# Side-chain swaps in a minibinder for a YqaJ viral recombinase domain-containing protein

The target was a YqaJ viral recombinase domain-containing protein from Comamonas serinivorans.

Target sequence: MARPRLKSEILSEGAKAFCREIAGQIAYGYQPSVTSKYLEKGLALEDEAIALYNHVFFTDLAKNTARRENTWLSGECDLYDGQRIRDIKTAWSLATFPKTSDDVHCTEYEWQMRAYMQLWDCDEAEVCYCLLDTPDDLIGHEDEAMHIVSEIPAHMRITSKLYRRDPQLERLMVEKIEAGWECIARELKQIEADHPA

Starting minibinder: MISFSPSSDSSSEDKSVIAFALAMLLSIDEEEDEEAEEYIIKLGSLLYAALRNGEDISALFDAKSDLLDDFRKTGDSSPIEDFLDSISRSR

Predicted structure:
Amino acid sequence: MARPRLKSEILSEGAKAFCREIAGQIAYGYQPSVTSKYLEKGLALEDEAIALYNHVFFTDLAKNTARRENTWLSGECDLYDGQRIRDIKTAWSLATFPKTSDDVHCTEYEWQMRAYMQLWDCDEAEVCYCLLDTPDDLIGHEDEAMHIVSEIPAHMRITSKLYRRDPQLERLMVEKIEAGWECIARELKQIEADHPA
Amino acid sequence: MISFSPSSDSSSEDKSVIAFALAMLLSIDEEEDEEAEEYIIKLGSLLYAALRNGEDISALFDAKSDLLDDFRKTGDSSPIEDFLDSISRSR
């Protein structure tokens, strides 16, 4: 059952719960150590994914290293050619690889792309899923047919979704950023008040 | 006493933290599946801590999003639970 958002509320109850979790982490200092086979494939194959994209689309894009910021946002996009932001994803397997542009859509990626479009003052952003062979040591017990995919033609191993800039969504984005920060700050003050020195 | 106020200089790390939180807030607001929403909150919470420690979380964010999308399509929570176990070493 989805948690309802009150008509006048900028943040849903779930979003407020997330802000409370963030405030708790700030106050108490959590430090996770992270490793995952899904992460390892993406890190290991980033250059190969960019090369696949360049091959299929006849581009010569290189990884962007510039970071930009404004009042609300800071970030570093994967690829930027002066006209379009591109974010390169490596699919885990053939089974998880999106087959159509609509299958690429993900709420998290859409808002990430809209943040990048604002930061780069860029009208277009593209999320690109690349399908590549999984390194043997990461396949584990999974079906090799889902992980050894290089016999599939290159043009069928990229699926992408294009997002176009929308000023109304950007205003909503800024409103939620400000509300989220205020929510975190309120929770931090409450934690401090409940634990006086 | 832990300082709860962000720097007035608004470092790039502080703004990256806010941009990450925004992506998670918007995703939570649009999520209709309560179980997926709880996963979004748990994953975002752990990734935020990694970001605060100066880790590059871009690949973690992508892996999290792929795992959530797969869960939404299949209903199988095992890959997400395995991922959560792998990133919760400081708990």

All structures and binding effects described here were computed, not measured, and may be mistaken.

1. With p.Ala19Val + p.Leu22Phe, predicted affinity was essentially unchanged. In the binder's first helix, Ala19 had only grazed target Leu73, and Leu22 target Ile177. Val19 nestled against the target's Gln112, Ala115 and Tyr116, while Phe22 lay against its Ile177 and Trp181. The added nonpolar contact brought no net benefit, so the starting design remained the baseline, the design to which each new variant was compared.

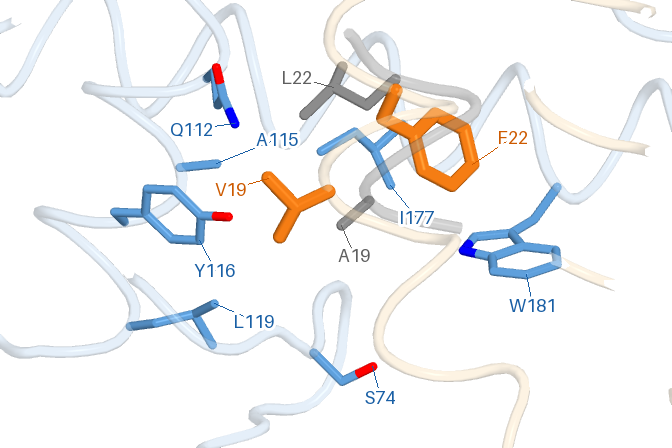
The p.Ala19Val and p.Leu22Phe swaps near target Gln112, Ala115, Tyr116, Ile177 and Trp181, with old side chains gray, new ones orange and target residues blue. The close-ups each come from a single predicted structure, whose polar contacts are dashed; the text counts only contacts that most of the models share.

2. The swap p.Ala59Asn left predicted affinity about level. Ala59, in the binder's third helix, had rested against target Leu39 and Leu43, whereas the polar asparagine touched target Gly42. Small contacts elsewhere came and went, and the swap was not kept.

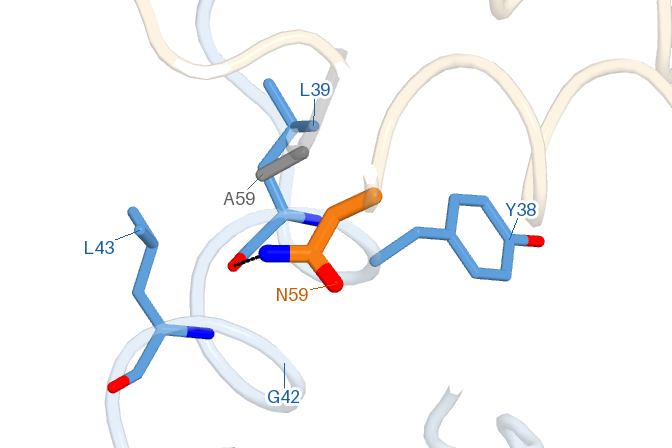
The p.Ala59Asn swap beside target Tyr38, Leu39, Gly42 and Leu43.

3. For p.Ser45Ile + p.Asp62Trp, predicted affinity decreased. Ser45, in the second helix, had hydrogen-bonded to target Gln25, and Asp62, in the third, had formed a salt bridge with target Lys89. Neither new side chain could supply those polar interactions, but the variant could not be placed reliably on the target, and either swap might have been responsible. Both were dropped.

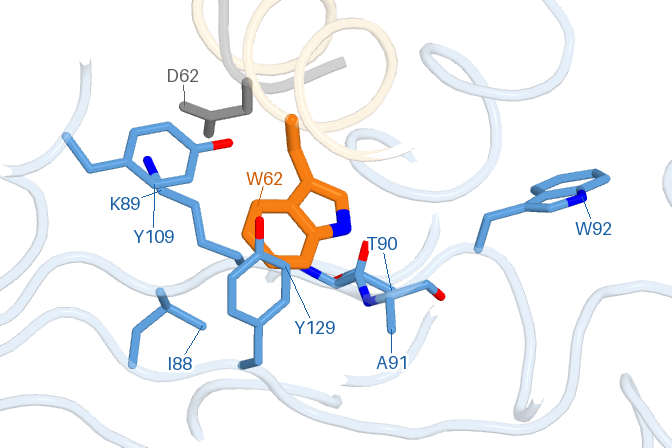
The p.Asp62Trp swap, with the variant laid onto the earlier design's pose, near target Lys89, Trp92, Tyr109 and Tyr129.

4. Introducing p.Tyr48Arg decreased predicted affinity. The tyrosine, in the second helix, had covered target Ile22, Gln25 and Ile26. No dependable binding pose emerged with arginine, which suggested that this largely nonpolar patch suited an aromatic ring better than a flexible, charged chain. Tyr48 stayed.

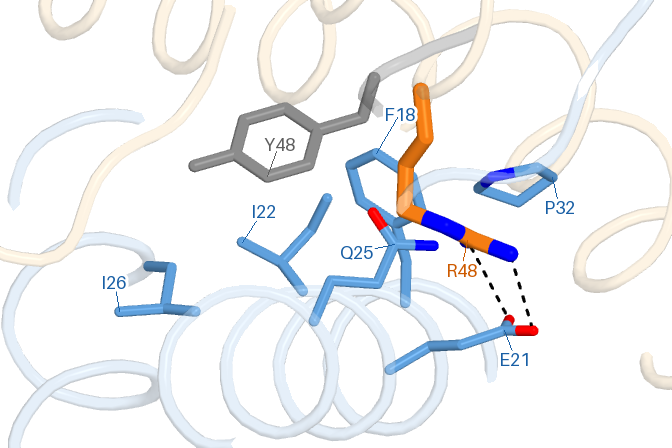
The p.Tyr48Arg swap near target Ile22, Gln25 and Ile26.

5. The pair p.Asn53Arg + p.Ser58Lys produced a large increase in predicted affinity. Asn53, in the second helix, had simply touched target Gln31; arginine hydrogen-bonded to the backbone of target Gln31 and Pro32 and leaned on Ser33 in the same loop. In the third helix, Ser58 had lacked a steady partner. Lysine formed salt bridges with target Asp78 and Asp87 and a hydrogen bond to the backbone of target Ile88, despite the nearby positive charge of target Lys89. Both long, basic side chains plausibly helped, though their shares could not be separated. This variant became the baseline.

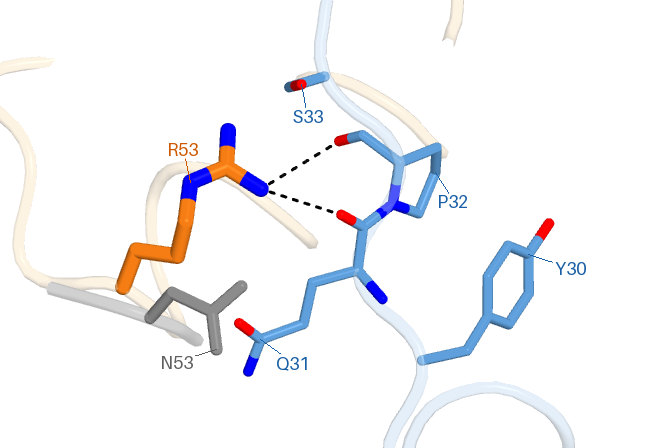
The p.Asn53Arg swap alongside target Tyr30, Gln31, Pro32 and Ser33.

6. After p.Leu67Phe, predicted affinity decreased. Both side chains at this third-helix position lay against target Tyr38, so the ring found no new partner. Among other shifts, binder Asp66 lost its hydrogen bond to target Tyr109, hinting that the extra bulk disturbed its neighbors. Leucine was retained.

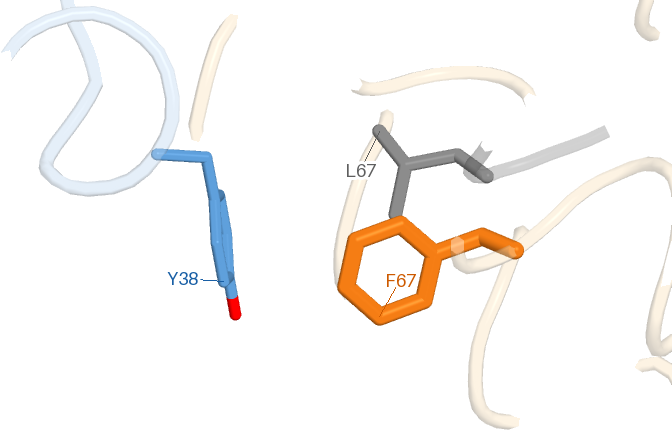
The p.Leu67Phe swap next to target Tyr38.

7. Combining p.Leu68Arg + p.Ile87Leu brought a decrease in predicted affinity. Leu68, in the third helix, had brushed target Glu108, but arginine made no lasting contact there despite its opposite charge. In the fourth helix, position 87 traded target Val34 for Pro32. Binder Asp66 also lost its hydrogen bonds to target Tyr109 and Tyr129, a possible indirect cost of either swap. Neither was carried forward.

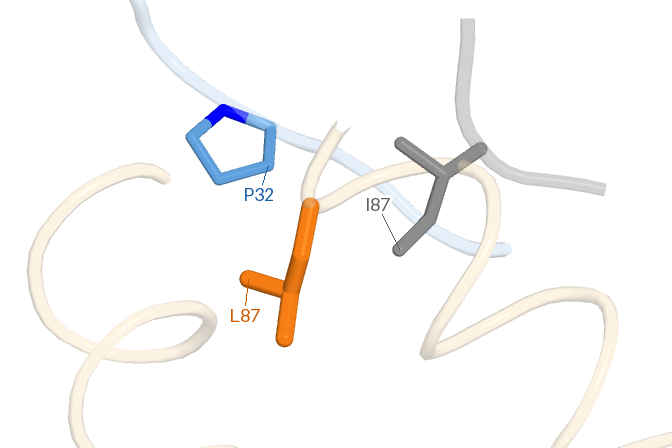
The p.Ile87Leu swap near target Pro32, with the old binder laid onto the new pose.

8. With p.Ala21Glu + p.Ser27Ala, predicted affinity hardly moved. In the first helix, Ala21 had skimmed target Phe18, and Ser27 had sat against target Glu108. Neither replacement engaged the target consistently, so those light contacts appeared dispensable in this design. The baseline stood.

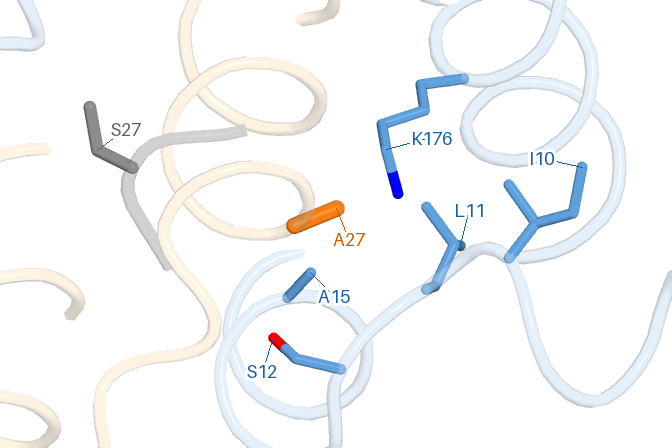
The p.Ser27Ala swap, with the old binder laid onto the new pose and target Leu11, Ser12, Ala15 and Lys176 drawn.

9. On its own, p.Ala19Val increased predicted affinity. Alanine had made only glancing contact with target Trp72, Leu73, Ile177 and Trp181. Valine fitted against target Gln112, Ala115 and Tyr116, and its backbone hydrogen-bonded to that of target Ser74. The branched side chain probably filled the space better and steadied the start of the helix. Phe22 might have masked this benefit in variant 1, although the baseline had also changed since then. Val19 joined the baseline.

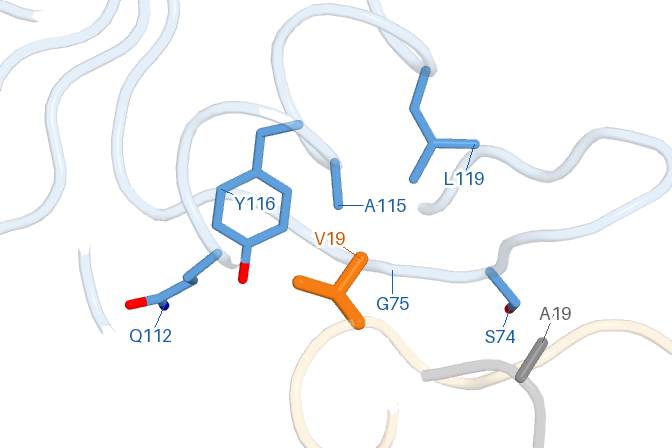
The p.Ala19Val swap among target Ser74, Gln112, Ala115 and Tyr116, with the old binder laid onto the new pose.

10. The combination p.Asp9Ser + p.Asp66Glu gave an increase in predicted affinity. Position 9, in the binder's opening loop, had no regular partner before or after. Asp66 had hydrogen-bonded to target Tyr109 and Tyr129. Glutamate, one methylene longer, instead reached target Ala91, Trp92 and Thr96, hydrogen-bonding to Thr96 and the Trp92 backbone. That made Glu66 the likelier contributor, though it was not tested alone. Both swaps were carried forward.

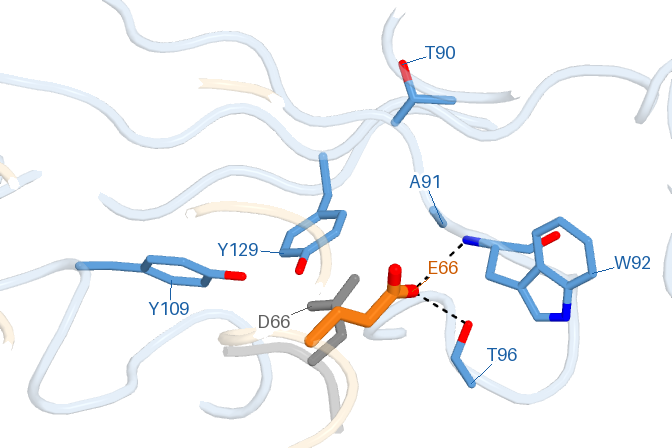
The p.Asp66Glu swap near target Ala91, Trp92, Thr96, Tyr109 and Tyr129.

11. Under p.Glu30Met + p.Ala49Asp, predicted affinity decreased sharply. Glu30, in the first helix, had touched target Thr107 and hydrogen-bonded to target Trp111; methionine kept only nonpolar contact with the tryptophan. In the second helix, Ala49 had fitted against target Gln31 and Pro32. Aspartate gave up that fit and made only a backbone hydrogen bond to target Gln25. The lost bond to Trp111, a charge placed in a snug spot, or both could have explained the drop. The variant was discarded.

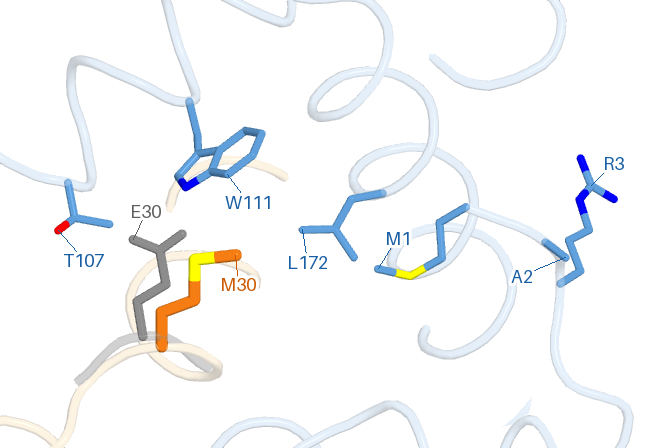
The p.Glu30Met swap near target Thr107, Trp111 and Leu172.

12. With p.Glu31Met + p.Glu66Leu came a large decrease in predicted affinity. Binder loop position 31 made no stable contact with either side chain. Leucine at 66 rested against target Tyr129 but could not reproduce glutamate's hydrogen bonds to target Trp92 and Thr96. Since aspartate had also found hydrogen-bond partners here, the position seemed to need an acceptor, although a cost from Met31 could not be excluded. The baseline kept both glutamates.

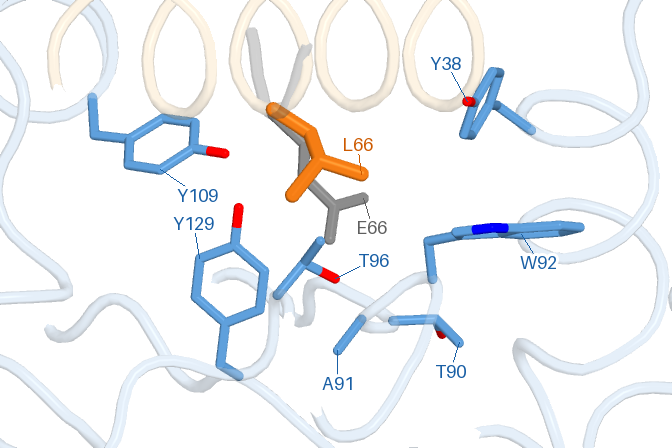
The p.Glu66Leu swap near target Trp92, Thr96, Tyr109 and Tyr129.

13. For p.Ser16Gly + p.Leu26Met, predicted affinity increased. Loop position 16 touched the target only faintly in both forms, with glycine lying near target Thr71 through Ser74. In the first helix, Met26 kept leucine's contacts with target Trp111 and Lys176 but lost Met173. Meanwhile, binder Leu22 gained contact with target Trp111, and binder Leu25 with target Lys176. The contacts offered no clear explanation, though the greater flexibility of glycine or methionine may have let the region settle. This became the new baseline.

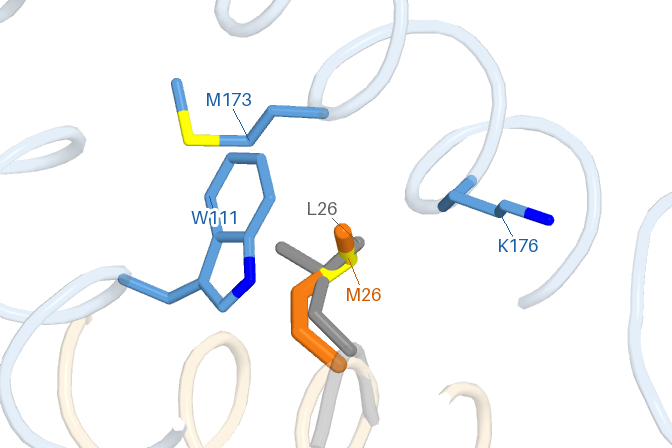
The p.Leu26Met swap beside target Trp111, Met173 and Lys176.

14. The swaps p.Ser3Arg + p.Glu30Gln made little difference to predicted affinity. Near the binder's N-terminus, Arg3 just grazed target Trp181, where serine had had no steady partner. Gln30 preserved glutamate's contact with target Thr107 and its hydrogen bond to target Trp111. Taken with variant 11, this suggested that hydrogen bonding mattered more than charge at position 30. Neither swap was adopted.

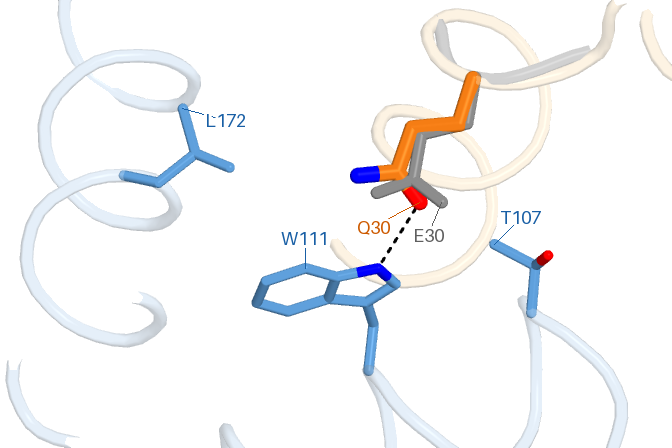
The p.Glu30Gln swap near target Thr107, Trp111 and Leu172.

15. Making p.Leu25Asp decreased predicted affinity. Leucine, in the first helix, had lain against target Phe18 and Lys176. Aspartate formed a salt bridge with that lysine and hydrogen bonds to target Ser12, but it left the phenylalanine and the binder shifted. Binder Val17 and Val19 lost their backbone hydrogen bonds to the target loop carrying Trp72 and Ser74. The new polar contacts apparently did not repay those losses, and Leu25 stayed.

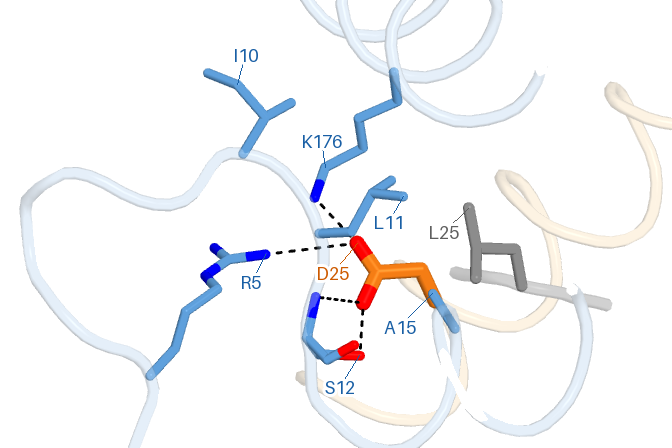
The p.Leu25Asp swap near target Ser12, Ala15 and Lys176, with the old binder laid onto the new pose.

16. With p.Glu13Gln + p.Leu46Val, predicted affinity held roughly steady. Loop residue Glu13 had been in marginal contact with target Glu69 and Ser74, and glutamine found no consistent partner. In the second helix, Val46 added target Ser33 and Val34 to leucine's contact with Pro32, while binder Arg53 lost touch with that serine. The changes may have canceled out, and the baseline was unchanged.

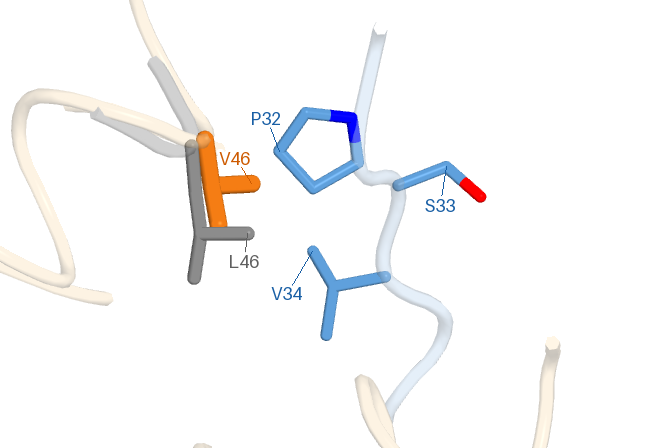
The p.Leu46Val swap alongside target Pro32, Ser33 and Val34.

The best design overall was variant 13, carrying p.Asp9Ser + p.Ser16Gly + p.Ala19Val + p.Leu26Met + p.Asn53Arg + p.Ser58Lys + p.Asp66Glu. It showed a large increase in predicted affinity over the start, and its interface was modelled with confidence.

Final minibinder: MISFSPSSSSSSEDKGVIVFALAMLMSIDEEEDEEAEEYIIKLGSLLYAALRRGEDIKALFDAKSELLDDFRKTGDSSPIEDFLDSISRSR

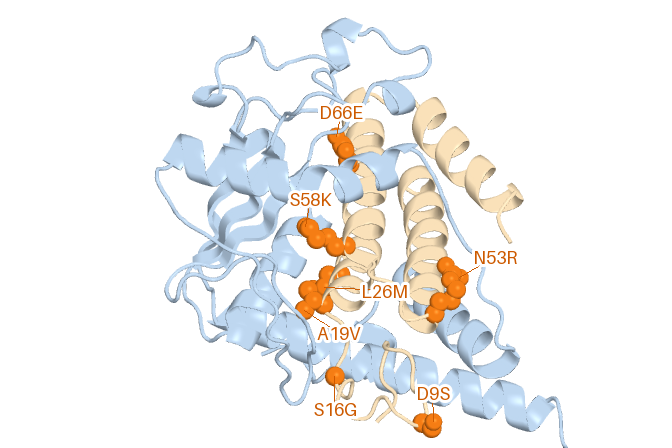
The whole final complex, with the target pale blue, the binder pale orange and side chains that differ from the start as orange spheres.

Along the binder's first helix, the predictions favored nonpolar side chains: valine at 19 against target Gln112, Ala115 and Tyr116, leucine at 25 against target Phe18, and methionine at 26, whose own contribution was not isolated, against target Trp111. They also favored preserving the backbone pairing of binder Val17 and Val19 with the target's Trp72–Ser74 loop. In the second helix, they favored an aromatic ring at 48 over target Ile22 and Ile26, and probably a small residue at 49.

Elsewhere, the predictions favored polar side chains long enough to reach specific partners, although these were all tested in paired swaps. Binder Arg53 reached the backbone of target Gln31 and Pro32, Lys58 reached target Asp78 and Asp87, and Glu66 reached target Trp92 and Thr96. At binder position 30, either glutamate or glutamine served target Trp111.

The predictions argued against aspartate at binder position 25, arginine at 48 and phenylalanine at 67. With less certainty, they disfavored a charge at 49, arginine at 68 combined with leucine at 87, and nonpolar replacements for the polar residues at 30, 45, 62 and 66. New contacts were no guarantee of higher predicted affinity, particularly when they came at the expense of existing packing or backbone hydrogen bonds.